One tyrosine, set in a strand of Intracellular protease 1, is surrounded by side chains from the CDR3 loop of a nanobody. What happens when that nanobody is edited? All structures and effects on binding here are computed predictions, and none comes from an experiment.

Target sequence: MKIAFVIYDGITLLDFAGVFDPITRLKTMGFRYDLRWDLCARKDTIRSTEGVTFTASRVDNNLAEYDYVIVPGETG

Starting nanobody: QVQLVESGGSLVQPGGSLRLSCAASGRTSSLKVVGWFRQAPGKEREFVAAILLRSGYTNYADSAKGRFTLSRDNTKNTVYLQMNSLKPDDTAVYYCAASESSIISKFDYDYDYWGQGTQVTVSS

Co-folded model of the target and the binder:
Amino acid sequence: MKIAFVIYDGITLLDFAGVFDPITRLKTMGFRYDLRWDLCARKDTIRSTEGVTFTASRVDNNLAEYDYVIVPGETG
Amino acid sequence: QVQLVESGGSLVQPGGSLRLSCAASGRTSSLKVVGWFRQAPGKEREFVAAILLRSGYTNYADSAKGRFTLSRDNTKNTVYLQMNSLKPDDTAVYYCAASESSIISKFDYDYDYWGQGTQVTVSS
Repeated sequence: MKIAFVIYDGITLLDFAGVFDPITRLKTMGFRYDLRWDLCARKDTIRSTEGVTFTASRVDNNLAEYDYVIVPGETG
Repeated sequence: QVQLVESGGSLVQPGGSLRLSCAASGRTSSLKVVGWFRQAPGKEREFVAAILLRSGYTNYADSAKGRFTLSRDNTKNTVYLQMNSLKPDDTAVYYCAASESSIISKFDYDYDYWGQGTQVTVSS
């Protein structure tokens, strides 16, 4: 299972953590050892509304390779 | 309840273009993702493209990328699939699907609502 978390300038920390933390716990708590993910962005570094910087793990990559694409902030 | 109705499927020559529409009705405010799947004879249904209705963010299967463009008109509750440079391999029934989840999935079982399908035939 491979997940793309799309990050972008103006993301909020709560929106990001609200999807990232529960999903990644599937691996860290041993429920899904085959779980993999990337932080995908249009550029190397993005900035949250709170002023926190994130480093993307992939930039402008082909998202067709992922099973799921999640854009934090779309839940609300 | 949500109803999805596809339209625009027809017979076209290789290299041609078609625009498919997916009109949603009913409790459409709950929808977050609209996607297109296709099923060719004798094959499993496969993901083509999907759009997040709020932001307009899109994801495409490799077979569609560069040739197909997905767009939305939220005022009409309609999503459009513009298909260019059509090939015989694009021949299939095209299904519109929608989800109340904000996750774009390539798997059909993650979508809550389905249209009846529209036939696209690319003759050669």

Numbering runs sequentially along each chain, not by an antibody scheme. The tyrosine is target Tyr68, flanked by Asp67 and Val69, both of which hydrogen-bond to the CDR3 backbone. The binder's CDR2 covers a hydrophobic target patch of Val6, Leu63, Val69 and Val71 and reaches the loop residue Glu74. Each variant is built on, and compared with, the best design so far, called the parent sequence.

Q: In CDR3, Ser102 rests against target Glu74 and Thr75, Ile104 pairs its backbone with Val69, Phe107 covers Asp67 and Tyr68, and Tyr109 grazes Tyr68. What does S102R+I104L+F107N+Y109R do?

A: It scores far below the parent sequence and has no reliable docked position. Losing the phenyl ring beside Tyr68 may contribute, but the four edits cannot be separated.

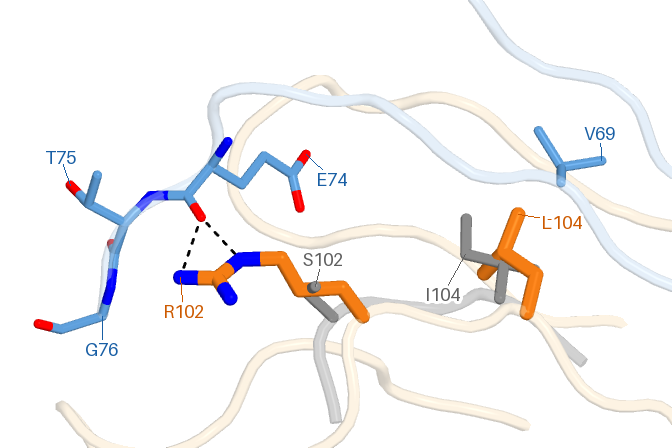
S102R and I104L near target Val69, Glu74 and Thr75, with old side chains gray, new ones orange and target residues blue. Each close-up shows one of several predicted models, with close polar atoms joined by dashes; some don't hold up in repeat predictions, and the text doesn't count them.

Q: Binder Tyr57, in CDR2, lies across target Val6, Leu63 and Val71, while Ile104 bonds to Val69. How does Y57D+I104T fare?

A: The pair is predicted to be strongly deleterious, leaving the binding geometry uncertain. Aspartate probably suits this patch poorly, since burying a charge among hydrocarbons is costly.

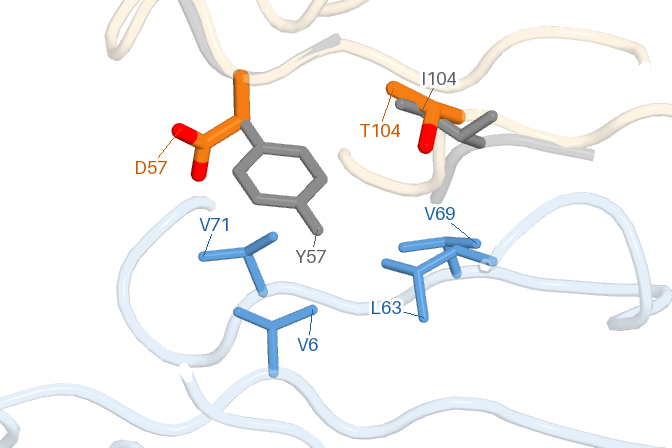
Y57D and I104T overlaid on the parent pose, with target Val6, Leu63, Val69 and Val71.

Q: What about I104L+F107H, which swaps the isoleucine opposite target Val69 for its isomer and the phenyl ring on Asp67 and Tyr68 for an imidazole?

A: The modelled interface deteriorates sharply, and no trustworthy contacts emerge. Smaller, more polar histidine may cover Tyr68 less well, though leucine is not tested alone.

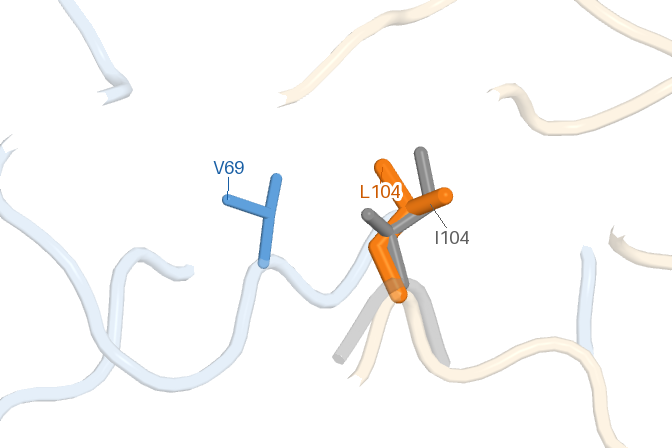
I104L beside target Val69.

Q: Y57W+S102A+S105Y+F107V enlarges the ring on the target's hydrophobic patch, trims the serine by Glu74 and Thr75, and changes two neighbours of Tyr68. Does redistributing bulk help?

A: No, the variant scores far lower and cannot be placed with confidence. Crowding at binder position 57 or 105 is plausible, as is lost coverage at 107.

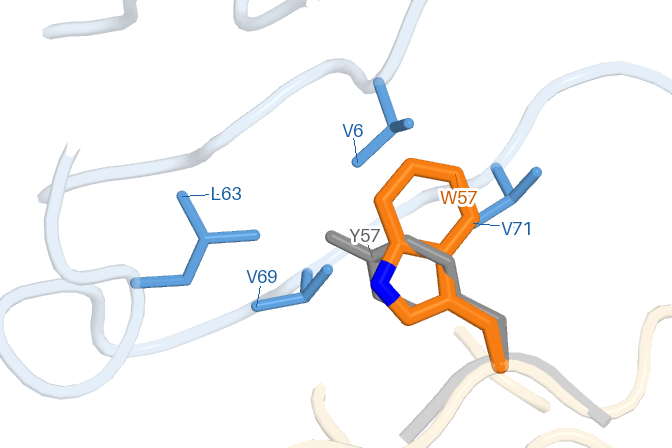
Y57W superimposed on the parent pose, with target Val6, Leu63, Val69 and Val71.

Q: Lys32 in CDR1 brushes target Glu74 and Thr75, Leu52 in CDR2 meets Val71 and Glu74, Tyr57 covers the patch, and Ser105 touches Tyr68. What follows from K32A+L52Q+Y57W+S105N?

A: The combination is predicted to be highly deleterious, with no settled pose. Both variants carrying Trp57 fare badly, but polar glutamine against target Val71 could also be responsible here.

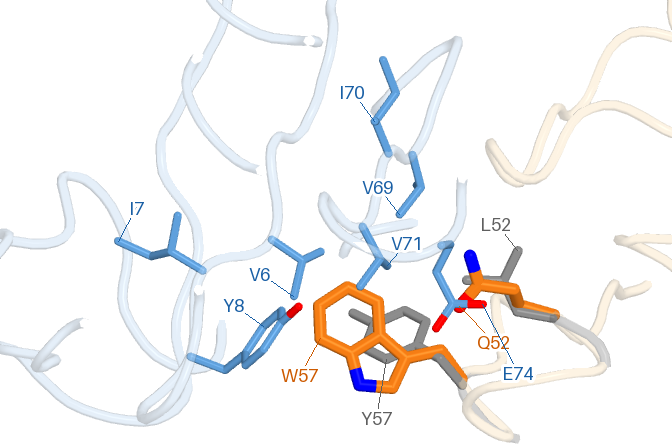
Y57W and L52Q laid onto the parent pose, with target residues including Val6, Val71 and Glu74.

Q: Binder Ser55 and Asp110 hydrogen-bond to target Glu74 and Tyr68 respectively, Ile103 leans on Tyr68 and Ile70, and Lys32 skims the Glu74 loop. Where does K32T+S55H+I103L+D110Y land?

A: Far below the parent sequence, without a dependable complex. Replacing two hydrogen-bonding side chains with bulky rings is a possible cause.

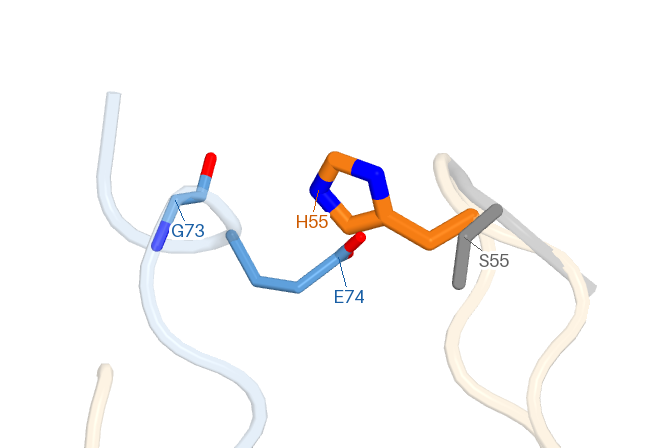
S55H overlaid on the parent pose, beside target Gly73 and Glu74.

Q: K32Y+S55I+S102A+F107R alters three residues facing target Glu74 and puts arginine where phenylalanine meets Asp67 and Tyr68. Is a positive charge welcome near that aspartate?

A: In this combination the modelled interface deteriorates greatly, and its arrangement is unclear. Isoleucine lacks the hydroxyl of Ser55, and arginine may be a poor substitute for a flat ring.

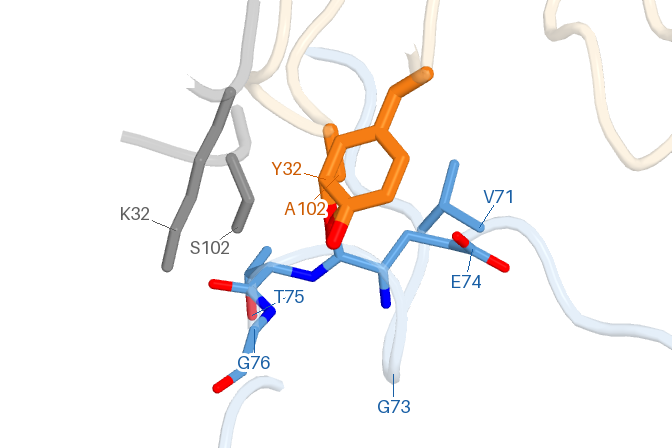
S102A and K32Y near target Val71, Glu74 and Thr75.

Q: Binder Phe107 lies against target Tyr68, Tyr109 grazes it and Asp110 hydrogen-bonds to it, while Lys32 just reaches Glu74 and Thr75. How does the all-aromatic set K32H+F107W+Y109F+D110Y score?

A: Much lower, and no convincing pose is found. Aromatic character alone seems insufficient around Tyr68, where ring size or the aspartate's hydrogen bond may matter.

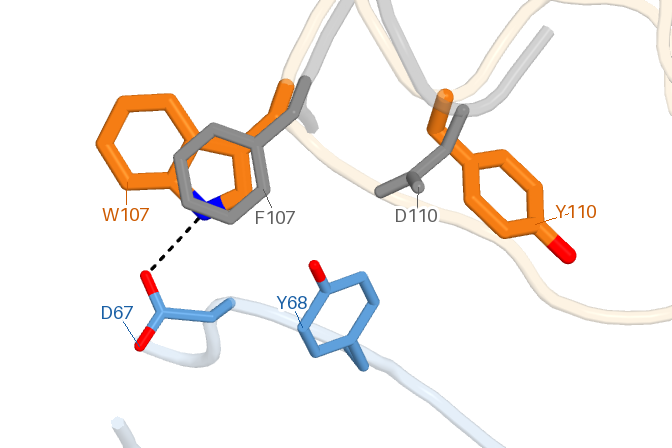
F107W and D110Y with target Asp67 and Tyr68.

Q: Suppose phenylalanine replaces both the backbone partner of target Val69 and the aspartate bonded to Tyr68. What is expected of I104F+D110F?

A: A strongly deleterious effect, with the docking unresolved. Phenylalanine cannot reproduce the carboxylate's hydrogen bond, and at binder position 104 it might also crowd the paired backbones.

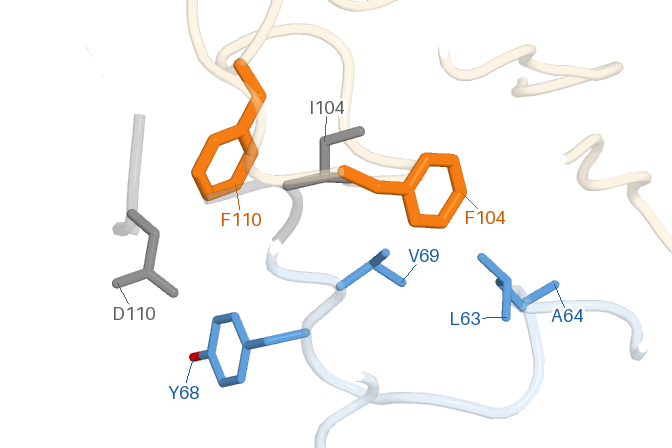
I104F and D110F with target Leu63, Ala64, Tyr68 and Val69.

Q: K32Y+Y57F+S102A+I104L changes the lysine and serine near target Glu74 and Thr75, removes the hydroxyl from the ring on Val6, Leu63 and Val71, and reshapes the residue paired with Val69. What happens?

A: The variant scores above the parent sequence and takes its place, carrying all four edits forward. Binder Tyr32 now rests on target Thr75, Phe57 extends its contacts to Val69, and Leu104 packs against Val69 while keeping the backbone bond. Ala102 touches the Glu74 loop only lightly, and unedited Arg54 gains a hydrogen bond to the Glu74 backbone.

Closer hydrophobic packing is a likely explanation, though no single edit can claim the gain. K32Y, S102A and I104L all appear in earlier low-scoring variants, so a poor combination need not condemn each member.

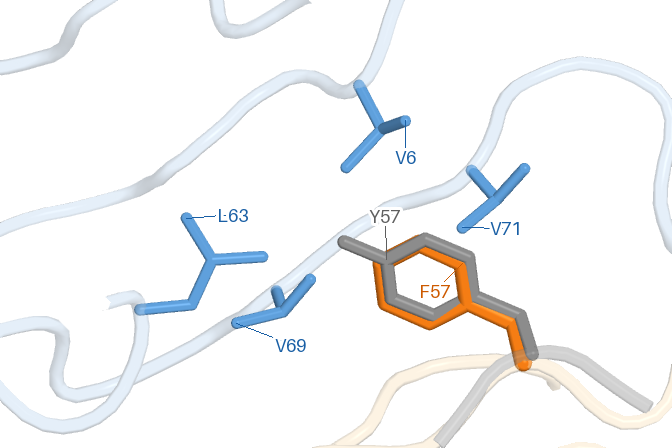
Y57F among target Val6, Leu63, Val69 and Val71.

Q: Binder Tyr32 now touches target Thr75, Gly56 has no steady partner, Phe57 spans the patch, and Ser105 meets Tyr68. What does Y32K+G56D+F57L+S105T bring?

A: The modelled interface deteriorates severely. Leu57 reaches only target Leu63, Lys32 and Asp56 make no lasting contact, and Thr105 stays on Tyr68. Elsewhere, binder Ser55 and Asp62 lose their hydrogen bonds to target Glu74 and Asn62, and binder Asn59 leaves Leu63. Leucine may be too small to span the patch, although the other edits could also unsettle CDR2.

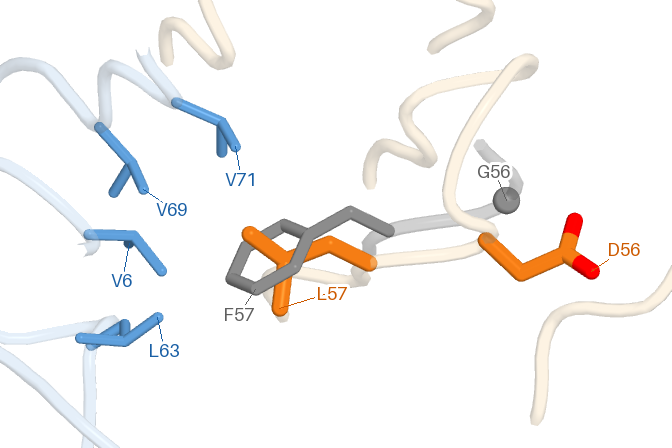
F57L and G56D with target Val6, Leu63, Val69 and Val71.

Q: Binder Ser105 sits against target Tyr68, and Asp110 hydrogen-bonds to it. Do the larger, more hydrophobic side chains of S105Y+D110I suit that tyrosine?

A: They are predicted to be very deleterious, and the binder's placement becomes uncertain. Every variant replacing Asp110 scores poorly, suggesting that its hydrogen bond matters, though it never changes alone.

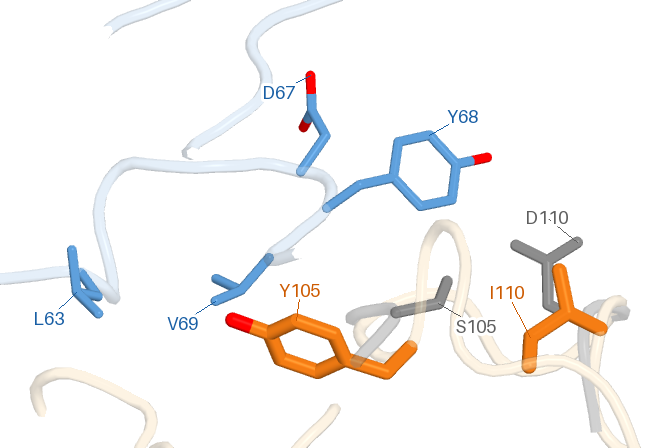
S105Y and D110I superimposed on the parent pose, near target Asp67, Tyr68 and Val69.

Q: Binder Leu104 packs and pairs with target Val69, and Lys106 holds Asp67 by both a backbone bond and a salt bridge. How does L104D+K106T compare?

A: It scores far below the parent sequence, with no credible pose. Backbone bonds remain chemically possible, but they probably need support from a hydrophobic side chain at Val69, a positive one at Asp67, or both.

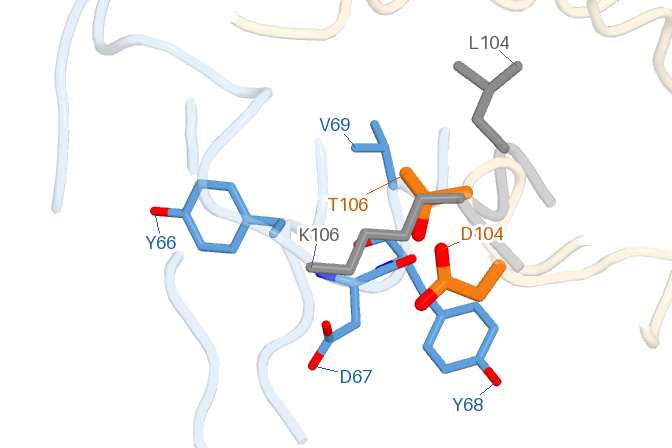
L104D and K106T laid onto the parent pose, with target Tyr66, Asp67, Tyr68 and Val69.

Q: Y32H+S55R+F107I+Y109F edits the ring on target Thr75, the serine bonded to Glu74, the ring on Asp67 and Tyr68, and a peripheral tyrosine. Does offering Glu74 an arginine pay?

A: The set is predicted to be strongly deleterious, and the model is too uncertain to show a salt bridge. Arginine may not fit where serine does, and the loss of Phe107 is again a suspect.

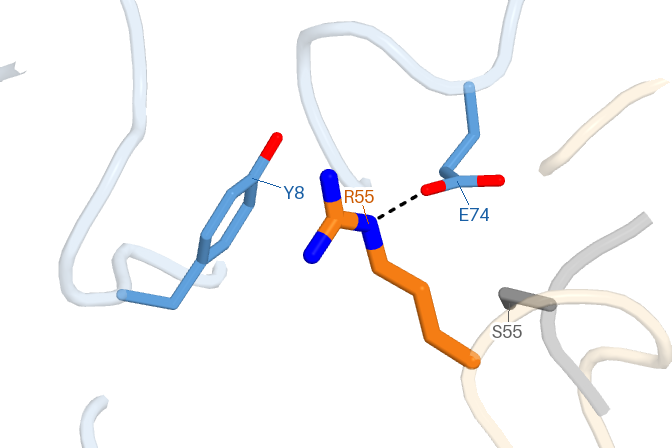
S55R with target Tyr8 and Glu74.

Q: Neither Val33 in CDR1 nor Thr58 in CDR2 keeps steady contact with the target. What does V33A+T58A do?

A: It is predicted to be beneficial, and both edits join the parent sequence. The alanines also lack steady contacts, but the backbones of binder Arg54 and Ser55 gain hydrogen bonds to target Glu74, and binder Asn59 now meets Val69. Direct contacts of the edited residues do not explain this. Perhaps removing branched side chains lets CDR2 settle closer.

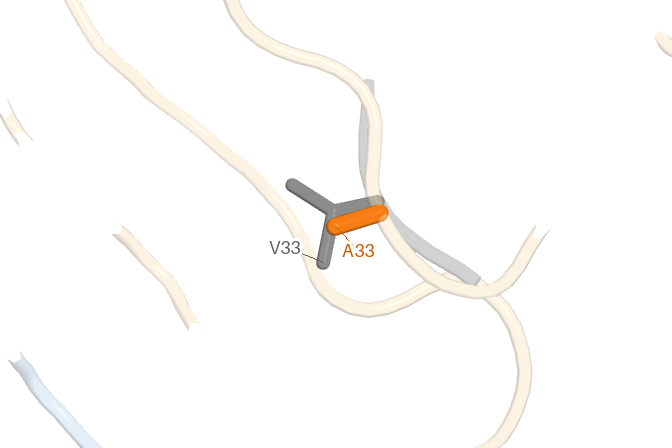
V33A, with no target residue near enough to draw.

Q: Binder Leu52 lies against target Val71 and Glu74, while Arg54 packs against Glu74 and hydrogen-bonds to the backbone of Glu74 and Thr75. What comes of L52G+R54K?

A: The score falls far below that of the parent sequence, and no reliable pose remains. Glycine removes packing surface, and lysine keeps the charge without arginine's spread of hydrogen-bond donors, so either could be responsible.

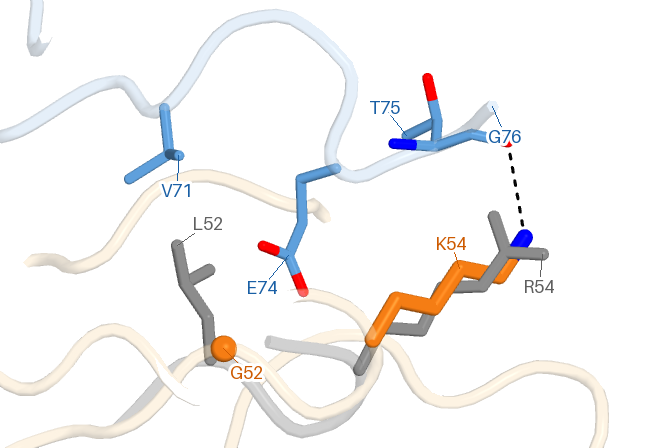
R54K and L52G with target Val71, Glu74, Thr75 and Gly76.

The best design overall carries K32Y+V33A+Y57F+T58A+S102A+I104L. It scores far above the starting nanobody, and its interface is predicted with moderate confidence.

Final nanobody: QVQLVESGGSLVQPGGSLRLSCAASGRTSSLYAVGWFRQAPGKEREFVAAILLRSGFANYADSAKGRFTLSRDNTKNTVYLQMNSLKPDDTAVYYCAASESAILSKFDYDYDYWGQGTQVTVSS

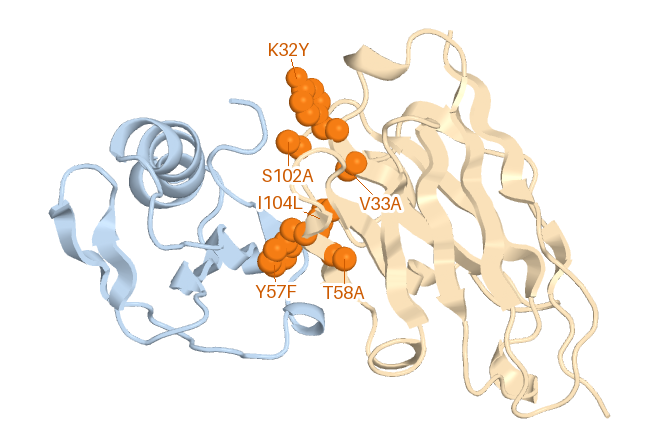
The whole final complex, with the target pale blue, the binder pale orange and side chains that differ from the start as orange spheres.

What, then, does this target want? The predictions favor a CDR3 whose backbone pairs with target Val69 and Asp67, supported by hydrophobic Leu104 and positive Lys106. Around target Tyr68, they favor keeping binder Ile103, small Ser105, the ring of Phe107 and the carboxylate of Asp110. The hydrophobic patch is best covered by binder Phe57, with Leu52 and Asn59 alongside. The target's Glu74 loop takes hydrogen bonds from binder Arg54 and Ser55 and packing from Tyr32 and Ala102, while framework Asp62 and Lys65 bond to target Asn62. Away from the contacts, alanines at binder positions 33 and 58 are favored as a pair.

The predictions argue against acidic side chains facing the hydrophobic patch, bulky replacements for Ser55, and giving up Phe107, Asp110 or the Leu52 and Arg54 pair. Because every variant combines edits, each of these position-by-position preferences remains an inference.